Reading a nanobody interface on a RelE/ParE family toxin, one mutation at a time

The target is a RelE/ParE family toxin from the Chryseobacterium group, the toxin half of a type II toxin-antitoxin system; the sequence may be one domain of a longer protein. The binder is a nanobody, numbered here sequentially along the chain, not by an antibody scheme.

Target sequence: MFQIEWSVTASKQRAIALEFWIEHNKSQTYSKKIFKESLRFEKLLVKNPFLGQITDFYEVRRVLILKNFSMYYKILNNLILIVAFRDNRRNPNNLEIDK

Starting nanobody: DVQLQASGGGSVQAGGSLRLSCVASQNRKLKKFTGWYRQVPGSQRERVALIVLGFADDAGSVEGRFTISRDNAKNSIYLQMNNLKPEDSAVYYCRAGVNNDYWGQGTQVTVSS

Predicted starting complex, target first:
Amino acid sequence: MFQIEWSVTASKQRAIALEFWIEHNKSQTYSKKIFKESLRFEKLLVKNPFLGQITDFYEVRRVLILKNFSMYYKILNNLILIVAFRDNRRNPNNLEIDK
Amino acid sequence: DVQLQASGGGSVQAGGSLRLSCVASQNRKLKKFTGWYRQVPGSQRERVALIVLGFADDAGSVEGRFTISRDNAKNSIYLQMNNLKPEDSAVYYCRAGVNNDYWGQGTQVTVSS
């Protein structure tokens, strides 16, 4: 059975995205959706680790969350490691992935 | 630096409840990422509950039996564990941080049949 882990980088990137949309919208509603969808995709990936599209990064796959966020992950034995979380509208060219 | 102190573990019969507490030295670390993890010897730590920026994992953690909460006034997070089963026996750790991983020392939970 696969386990889910988030890298420090990916965890921080998700938190930054949640903080931005709370401040931008003056409401927690959208950020709550982002958070809930990230958790829903954890469960989907446990059931189907190969669900995400292959990326240009070696052995890294990606799923889209709410059309506008990308969750990047690696499959390591029985571990799914979330290595990046990106707001595609705000940081389209500056992707940082933990090695 | 952040110091995390976990407490509230102990022995309980199956079907019982426990409430774990974790007190942090600095409140701002609890604002971004806090969670509870558990570990049985020889296994990897498993996440059982999570809060990010005040968003808690809904009732889905451990079959809806565990609930995470936070009290900012007491700089504390809690894990309410209901309908405990023997397979819930583990050392439970609290975790906090955005940039750095801060872990509590752990508290033992033992559930007997």
């Amino acid at each position: 059975m696969f386990q889910i882990e988030w890298s420090v980088t990916a965890s921080k990137q998700r938190a930054i995205a949640l903080e931005f949309w709370i401040e931008h919208n003056k409401s927690q509603t959208y950020s709550k959706k982002i958070f809930k969808e990230s958790l829903r995709f954890e469960k989907l990936l446990v059931k189907n680790p190969f669900l995400g599209q292959i990326t240009d990064f070696y052995e890294v796959r990606r799923v889209l969350i709410l059309k506008n966020f990308s969750m990047y992950y690696k499959i390591l034995n029985n571990l799914i490691l979330i290595v990046a979380f990106r707001d595609n509208r705000r940081n389209p060219n500056n992707l940082e992935i933990d090695k | 630096d952040v110091q995390l102190q976990a407490s509230g573990g102990g022995s309980v019969q199956a079907g019982g409840s426990l409430r774990l507490s974790c007190v942090a030295s600095q409140n701002r670390k609890l604002k971004k990422f806090t969670g509870w993890y558990r570990q049985v010897p020889g296994s990897q730590r498993e996440r059982v509950a999570l809060i990010v920026l005040g968003f808690a994992d809904d009732a889905g953690s451990v079959e809806g039996r565990f609930t995470i909460s936070r009290d900012n006034a007491k700089n504390s997070i809690y894990l309410q564990m209901n309908n405990l089963k023997p397979e819930d026996s583990a050392v439970y750790y609290c975790r906090a941080g955005v940039n750095n991983d801060y872990w509590g020392q752990g508290t033992q939970v033992t559930v007997s049949s």

The site is mostly helical. The target offers greasy side chains (A15, L18, I22, F35, L39) interspersed with charged ones (K12, E19, K32, K36, E42). In the starting design, CDR2 does most of the packing: the binder's F55 touches the target's L18, I22, Q28, S31, K32 and F35, L53 covers A15, L18 and E19, L50 and V52 rest on F35, and D57 sits against L39. Around them, the binder's K32 forms a salt bridge with the target's E19, R47 pairs with E42, and CDR3 reaches K12 through V98 and N99.

The structures and binding effects below are plausible, but they are computed, not measured, and nobody knows whether any of these designs binds. The starting design is the first current lead.

1. Step 1 combines K32Y, V52W and L53Y. In the current lead, K32 holds the salt bridge with the target's E19, V52 packs on F35, and L53 packs on A15, L18 and E19. The triple mutant ranks worse, so the lead stays. The model gives no reliable placement for the new side chains. Tyrosine can't replace lysine's charge opposite E19, which may contribute, but the three effects can't be separated.

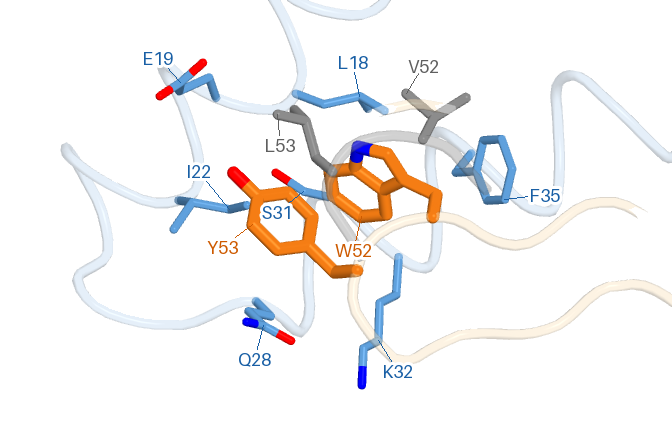
Close-up of V52W and L53Y, with the old side chains in gray, the new ones in orange and the target's L18, E19, I22, Q28, S31, K32 and F35 in blue. These views use one predicted model apiece and draw its polar contacts as dashes; a bond that most other predictions lack is treated as absent in the text.

2. Step 2 returns to the lead and makes F33Q, V52G and D57E. F33 only grazes the target's S11, V52 packs on F35, and D57 packs on L39. Predicted affinity falls a long way, and the lead is kept. No trustworthy contacts remain to compare. Glycine has no side chain to set against F35, a likely part of the loss, though the other two mutations may share it.

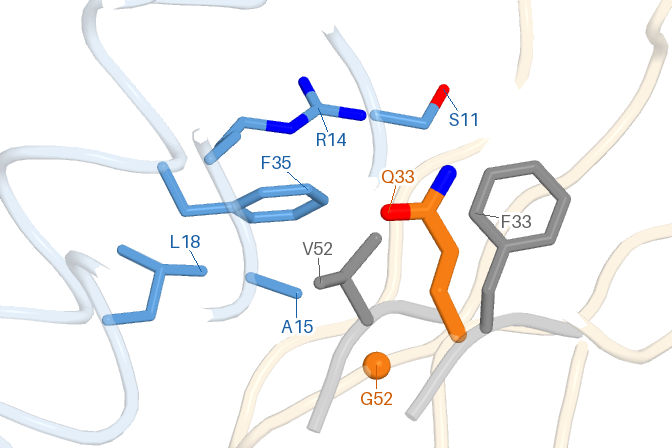
Close-up of F33Q and V52G, laid onto the earlier design's pose, with the target's S11, R14, A15, L18 and F35.

3. Step 3 tries L53Q, F55M and A56L on the same lead. L53 and F55 are the two broad CDR2 contacts, on A15, L18 and E19 and on the L18 to F35 patch respectively, while A56 makes only slight contact with F35. The result ranks far worse and is dropped. The pose is too uncertain to read. Glutamine puts a polar group where leucine met A15 and L18, which probably doesn't help, but no single mutation can be blamed.

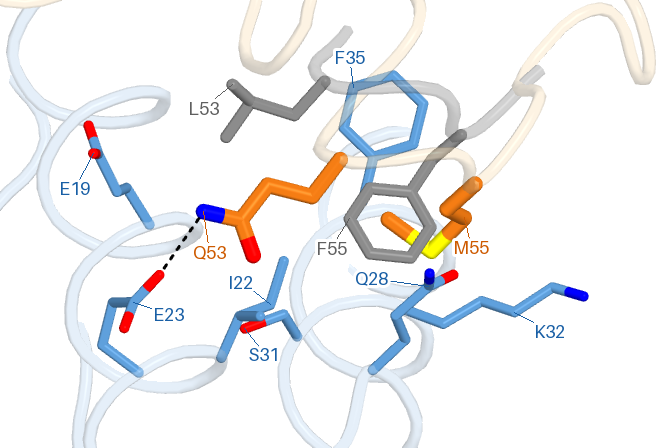
Close-up of F55M and L53Q, with the target's E19, I22, E23, Q28, S31, K32 and F35.

4. Step 4 is a single mutation, K31R, in CDR1. K31 has no lasting contact with the target. The predicted ranking is essentially unchanged, so the lead stays as it is. R31 finds no stable partner either. That fits a swap that keeps the positive charge at a position away from the contacts.

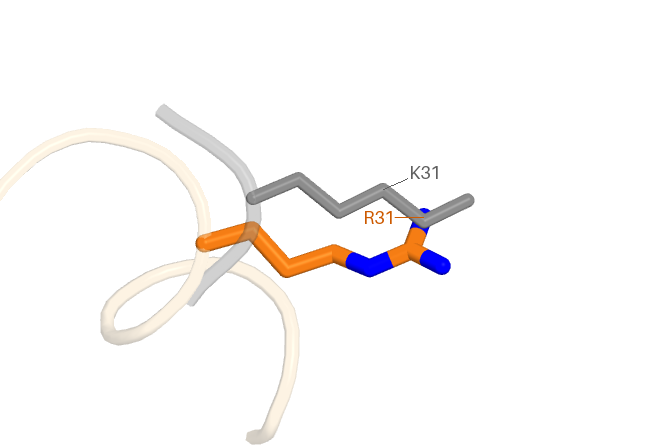
Close-up of K31R, where no target residue is close enough to be drawn.

5. Step 5 puts in three phenylalanines: V52F, D57F and N99F. They replace V52's packing on the target's F35, D57's packing on L39, and N99's hydrogen bond to K12. There is a large predicted loss, and the lead survives. The new rings have no dependable pose. Phenylalanine's side chain can't make N99's hydrogen bond, and it removes D57's charge; either could matter, and the added bulk could too.

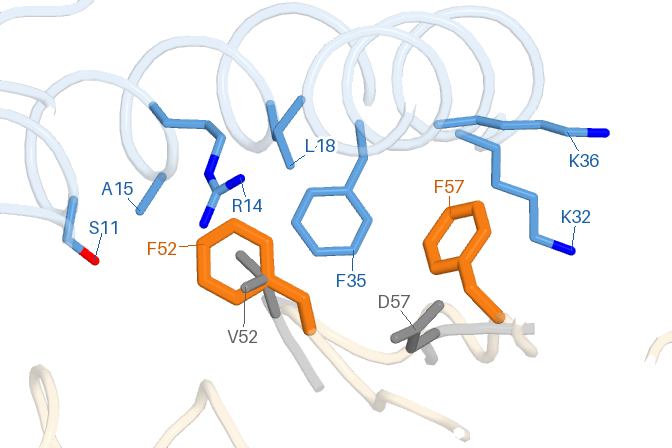
Close-up of V52F and D57F, with the target's S11, R14, A15, L18, K32, F35 and K36.

6. Step 6 isolates D57N. In the lead, D57 packs on the target's L39. The mutant ranks worse and isn't carried forward. The model doesn't settle on contacts for N57. Asparagine is close to aspartate in size but has no charge, so the negative charge may be what counts, although the listed contact with L39 doesn't show why.

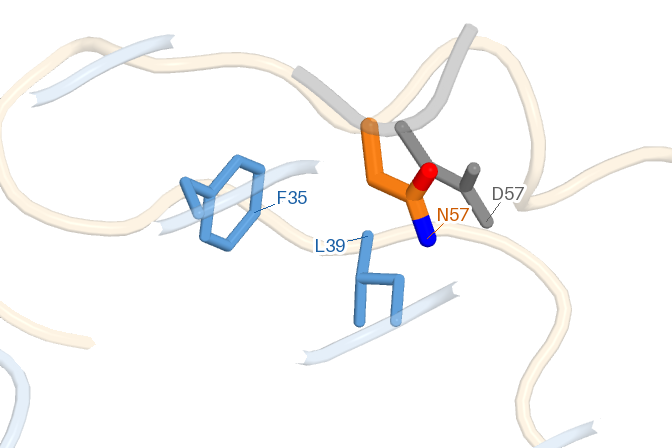
Close-up of D57N, with the target's F35 and L39.

7. Step 7 tests L53N alone, at the leucine that packs on the target's A15, L18 and E19. Predicted affinity drops, and L53 is retained. N53 can't be placed with confidence. The likely reason is polarity: a short amide is a poor substitute for a greasy side chain against A15 and L18.

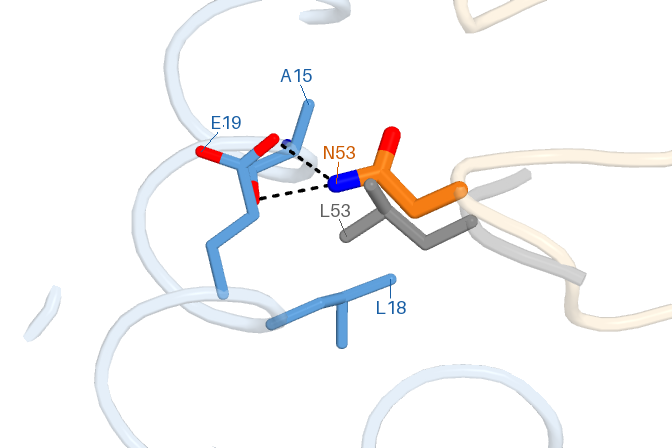
Close-up of L53N, with the target's A15, L18 and E19.

8. Step 8 brings together K32Y, A56E and D101E. K32 makes the salt bridge with the target's E19, A56 touches F35 only lightly, and D101 has no lasting contact. This version ranks worse, leaving the lead in place. Its interface can't be read reliably. Losing the positive charge opposite E19 is a plausible cost, but the contributions of E56 and E101 are unknown.

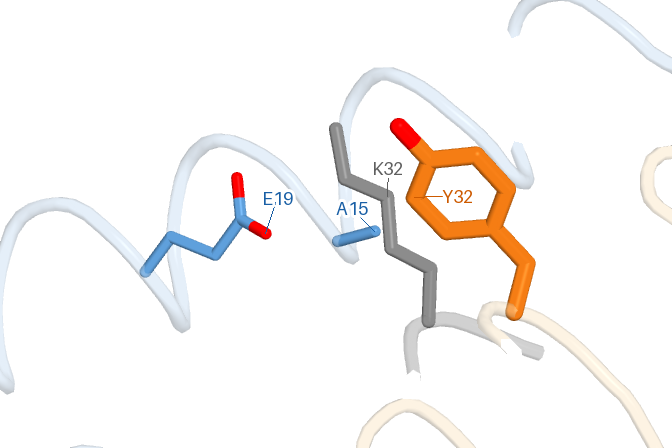
Close-up of K32Y, with the target's A15 and E19.

9. Step 9 makes L50I, F55N and N99S. L50 packs on the target's F35, F55 spans L18, I22, Q28, S31, K32 and F35, and N99 hydrogen-bonds to K12. Predicted affinity is far lower, and the lead holds. No firm contacts replace the old ones. Trading an aromatic ring for a small polar group at 55 is the most drastic of the three changes and a reasonable suspect, though not an isolated one.

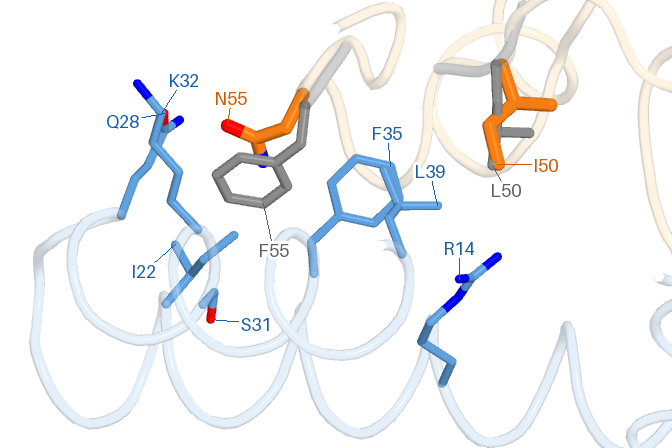
Close-up of F55N and L50I, laid onto the earlier design's pose, with the target's R14, I22, Q28, S31, K32, F35 and L39.

10. Step 10 pairs L53Y with D58Y and N99D. L53 packs on the target's A15, L18 and E19, D58 touches nothing consistently, and N99 hydrogen-bonds to K12. The trio ranks far worse and is set aside. Its pose is unclear. Tyrosine is bulkier than leucine and carries a polar hydroxyl, which may suit the spot at 53 poorly, but the contacts can't assign the loss.

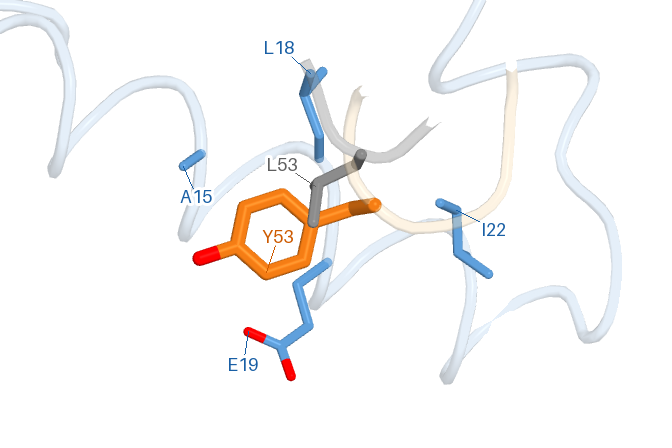
Close-up of L53Y, with the target's A15, L18, E19 and I22.

11. Step 11 changes only D101, to valine. D101 has no lasting contact with the target. Predicted affinity stays about level, and the lead is unchanged. V101 doesn't gain a stable contact, so neither the lost charge nor the added grease seems to count for much here.

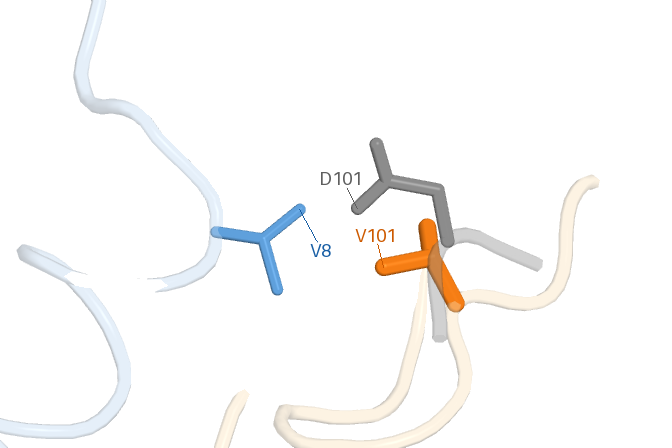
Close-up of D101V, with the target's V8.

12. Step 12 trims V98 to alanine, where the valine packs on the target's K12. The two designs rank about the same, and the lead remains. A98 no longer keeps a steady contact with K12. The inference is that this small contact contributes little.

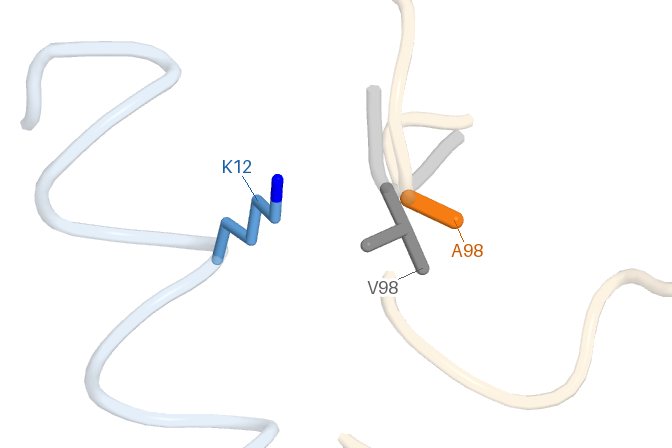
Close-up of V98A, with the target's K12.

13. Step 13 combines F33N, F55W and D57N. F33 just reaches the target's S11, F55 packs across L18, I22, Q28, S31, K32 and F35, and D57 packs on L39. The predicted loss is large, and the lead carries on. The new contacts are unresolved. D57N already ranked worse by itself, so it probably contributes; whether the larger tryptophan ring also hurts remains open.

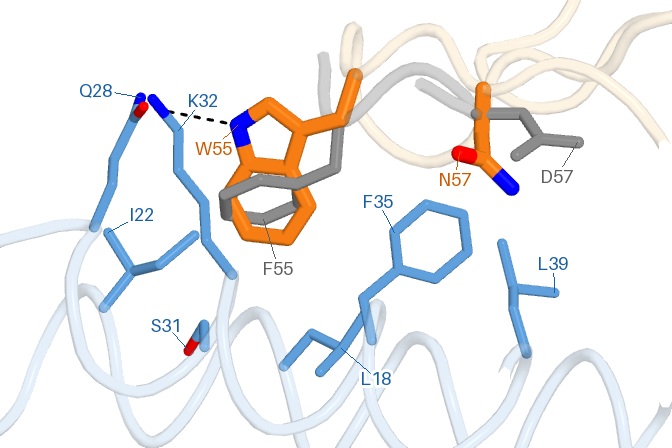
Close-up of F55W and D57N, with the target's L18, I22, Q28, S31, K32, F35 and L39.

14. Step 14 is L53K, again at the residue packing on the target's A15, L18 and E19. It ranks far worse, and the leucine stays. K53 has no confident position. A lysine could in principle attract E19, but putting a charge against A15 and L18 probably costs more.

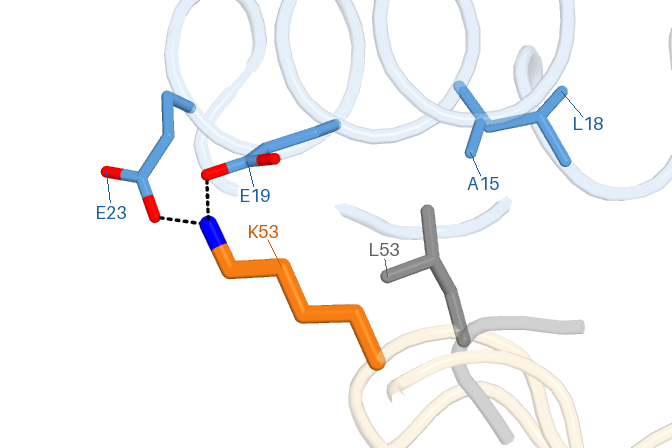
Close-up of L53K, with the target's A15, L18, E19 and E23.

15. Step 15 is L53V, at the same contact with the target's A15, L18 and E19. Predicted affinity rises, and L53V joins the current lead. V53 packs on the same three residues, and the binder's K32 now also packs on E19. Valine stays greasy while being smaller, which may simply fit better.

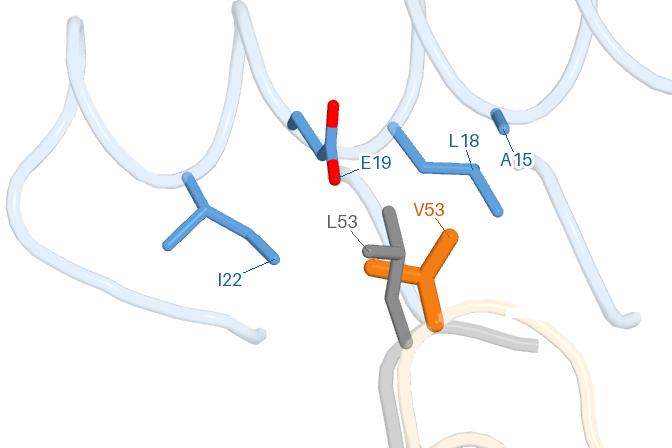
Close-up of L53V, with the target's A15, L18, E19 and I22.

16. Step 16 adds G97I to that lead, in CDR3, where G97 has no stable target contact. The mutant ranks far better and becomes the current lead. I97 packs on the target's V8, S11 and K12. K32 shifts its packing from E19 to A15 while keeping its salt bridge, and F33 lets go of S11 and A15. A greasy side chain where there was none is the probable source of the gain.

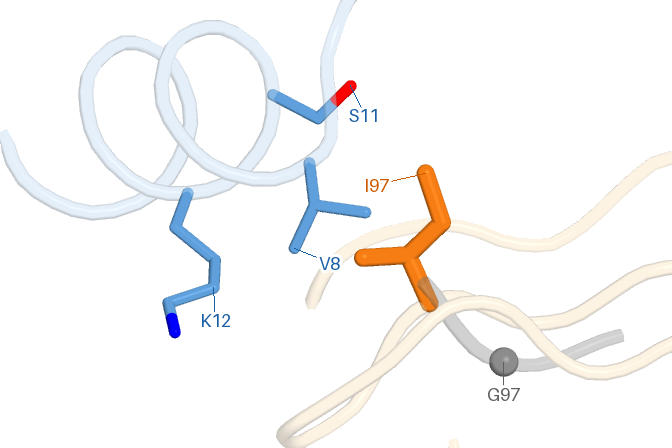
Close-up of G97I, with the target's V8, S11 and K12.

17. Step 17 tests F55S on the new lead. F55 still packs on the target's L18, I22, Q28, S31, K32 and F35. Predicted affinity falls sharply, so F55 stays. S55 has no dependable contacts. Serine is small and polar and can't cover that patch as an aromatic ring does, which likely explains the loss.

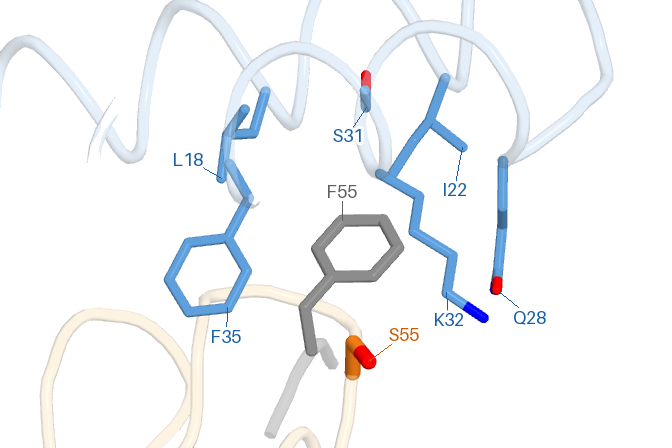
Close-up of F55S, laid onto the earlier design's pose, with the target's L18, I22, Q28, S31, K32 and F35.

18. Step 18 joins K32Y, A56T and V98D. K32 packs on the target's A15 and pairs with E19, A56 skims F35, and V98 skims K12. The combination ranks better, and all three mutations enter the current lead. Y32 gives up the salt bridge but packs on K12 and A15; T56 lightly touches F35 and K36, D98 lightly touches V8 and K12, and N99 hydrogen-bonds to K12. Added negative charge near K12 may help, but the gain belongs to the set.

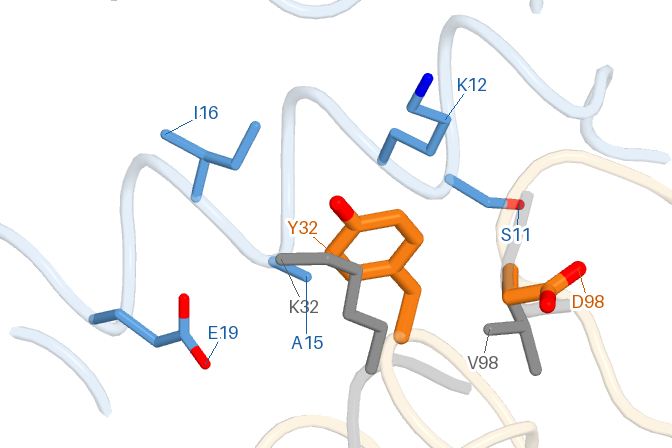
Close-up of K32Y and V98D, with the target's S11, K12, A15, I16 and E19.

19. Step 19 makes G54V, D58Y and D101K. G54 and D58 have no lasting contacts, and D101 just brushes the target's V8. There is a further predicted gain, and the three mutations are kept. K101 forms a salt bridge with E5 and hydrogen-bonds to the backbone of W6. V54 lightly meets I22 and Q28, Y58 touches nothing steadily, and Y32 adds S11, while I97 loses S11 and N99 loses its bond to K12. Opposite charges at K101 and E5 are the likeliest help, though not proven separately.

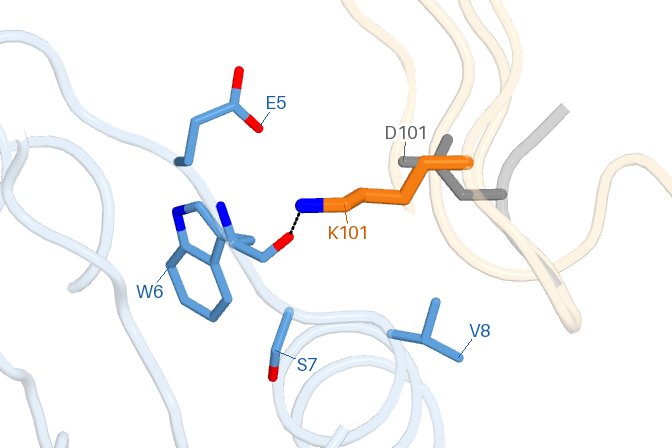
Close-up of D101K, with the target's E5, W6, S7 and V8.

The step 19 design is the overall best, and it ranks far better than the start. It carries K32Y, L53V, G54V, A56T, D58Y, G97I, V98D and D101K.

Final nanobody: DVQLQASGGGSVQAGGSLRLSCVASQNRKLKYFTGWYRQVPGSQRERVALIVVVFTDYAGSVEGRFTISRDNAKNSIYLQMNNLKPEDSAVYYCRAIDNNKYWGQGTQVTVSS

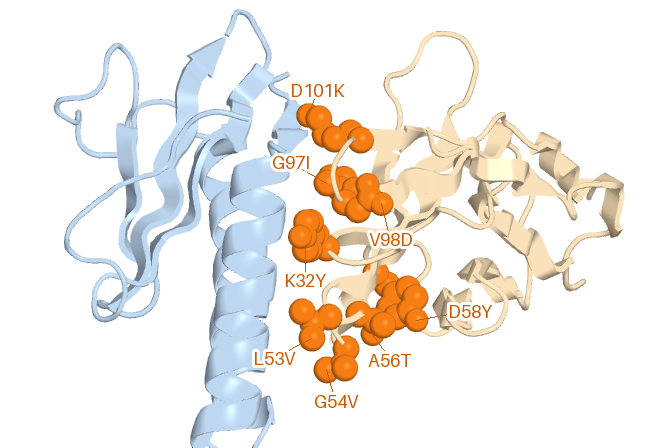
The whole final complex, with the target in pale blue, the binder in pale orange and the side chains that differ from the start as orange spheres.

What does this target want from a binder? The predictions favor a greasy CDR2 core. Position 55 should keep its phenylalanine over L18, I22 and F35: serine alone does badly, and no group containing another replacement succeeds. Position 53 wants a compact greasy side chain; valine beats leucine, while asparagine and lysine each fail alone. L50 and V52 pack on F35, and every group that alters them loses, though neither is tested singly.

At 57, keep aspartate. Removing its charge costs predicted affinity, and in the final model it pairs with K36. In CDR3, isoleucine at 97 is the clearest single gain, packing on V8. Lysine at 101 suits E5, with the caution that it arrived in a group. Tyrosine at 32 is context-dependent, appearing in two losing groups and one winning one. R47 with E42 and R95 with E5 are charge pairs worth preserving, though neither arginine is ever varied.

Avoid polar or charged replacements at 53 and small polar ones at 55, and don't expect much from swaps like K31R that touch nothing before or after.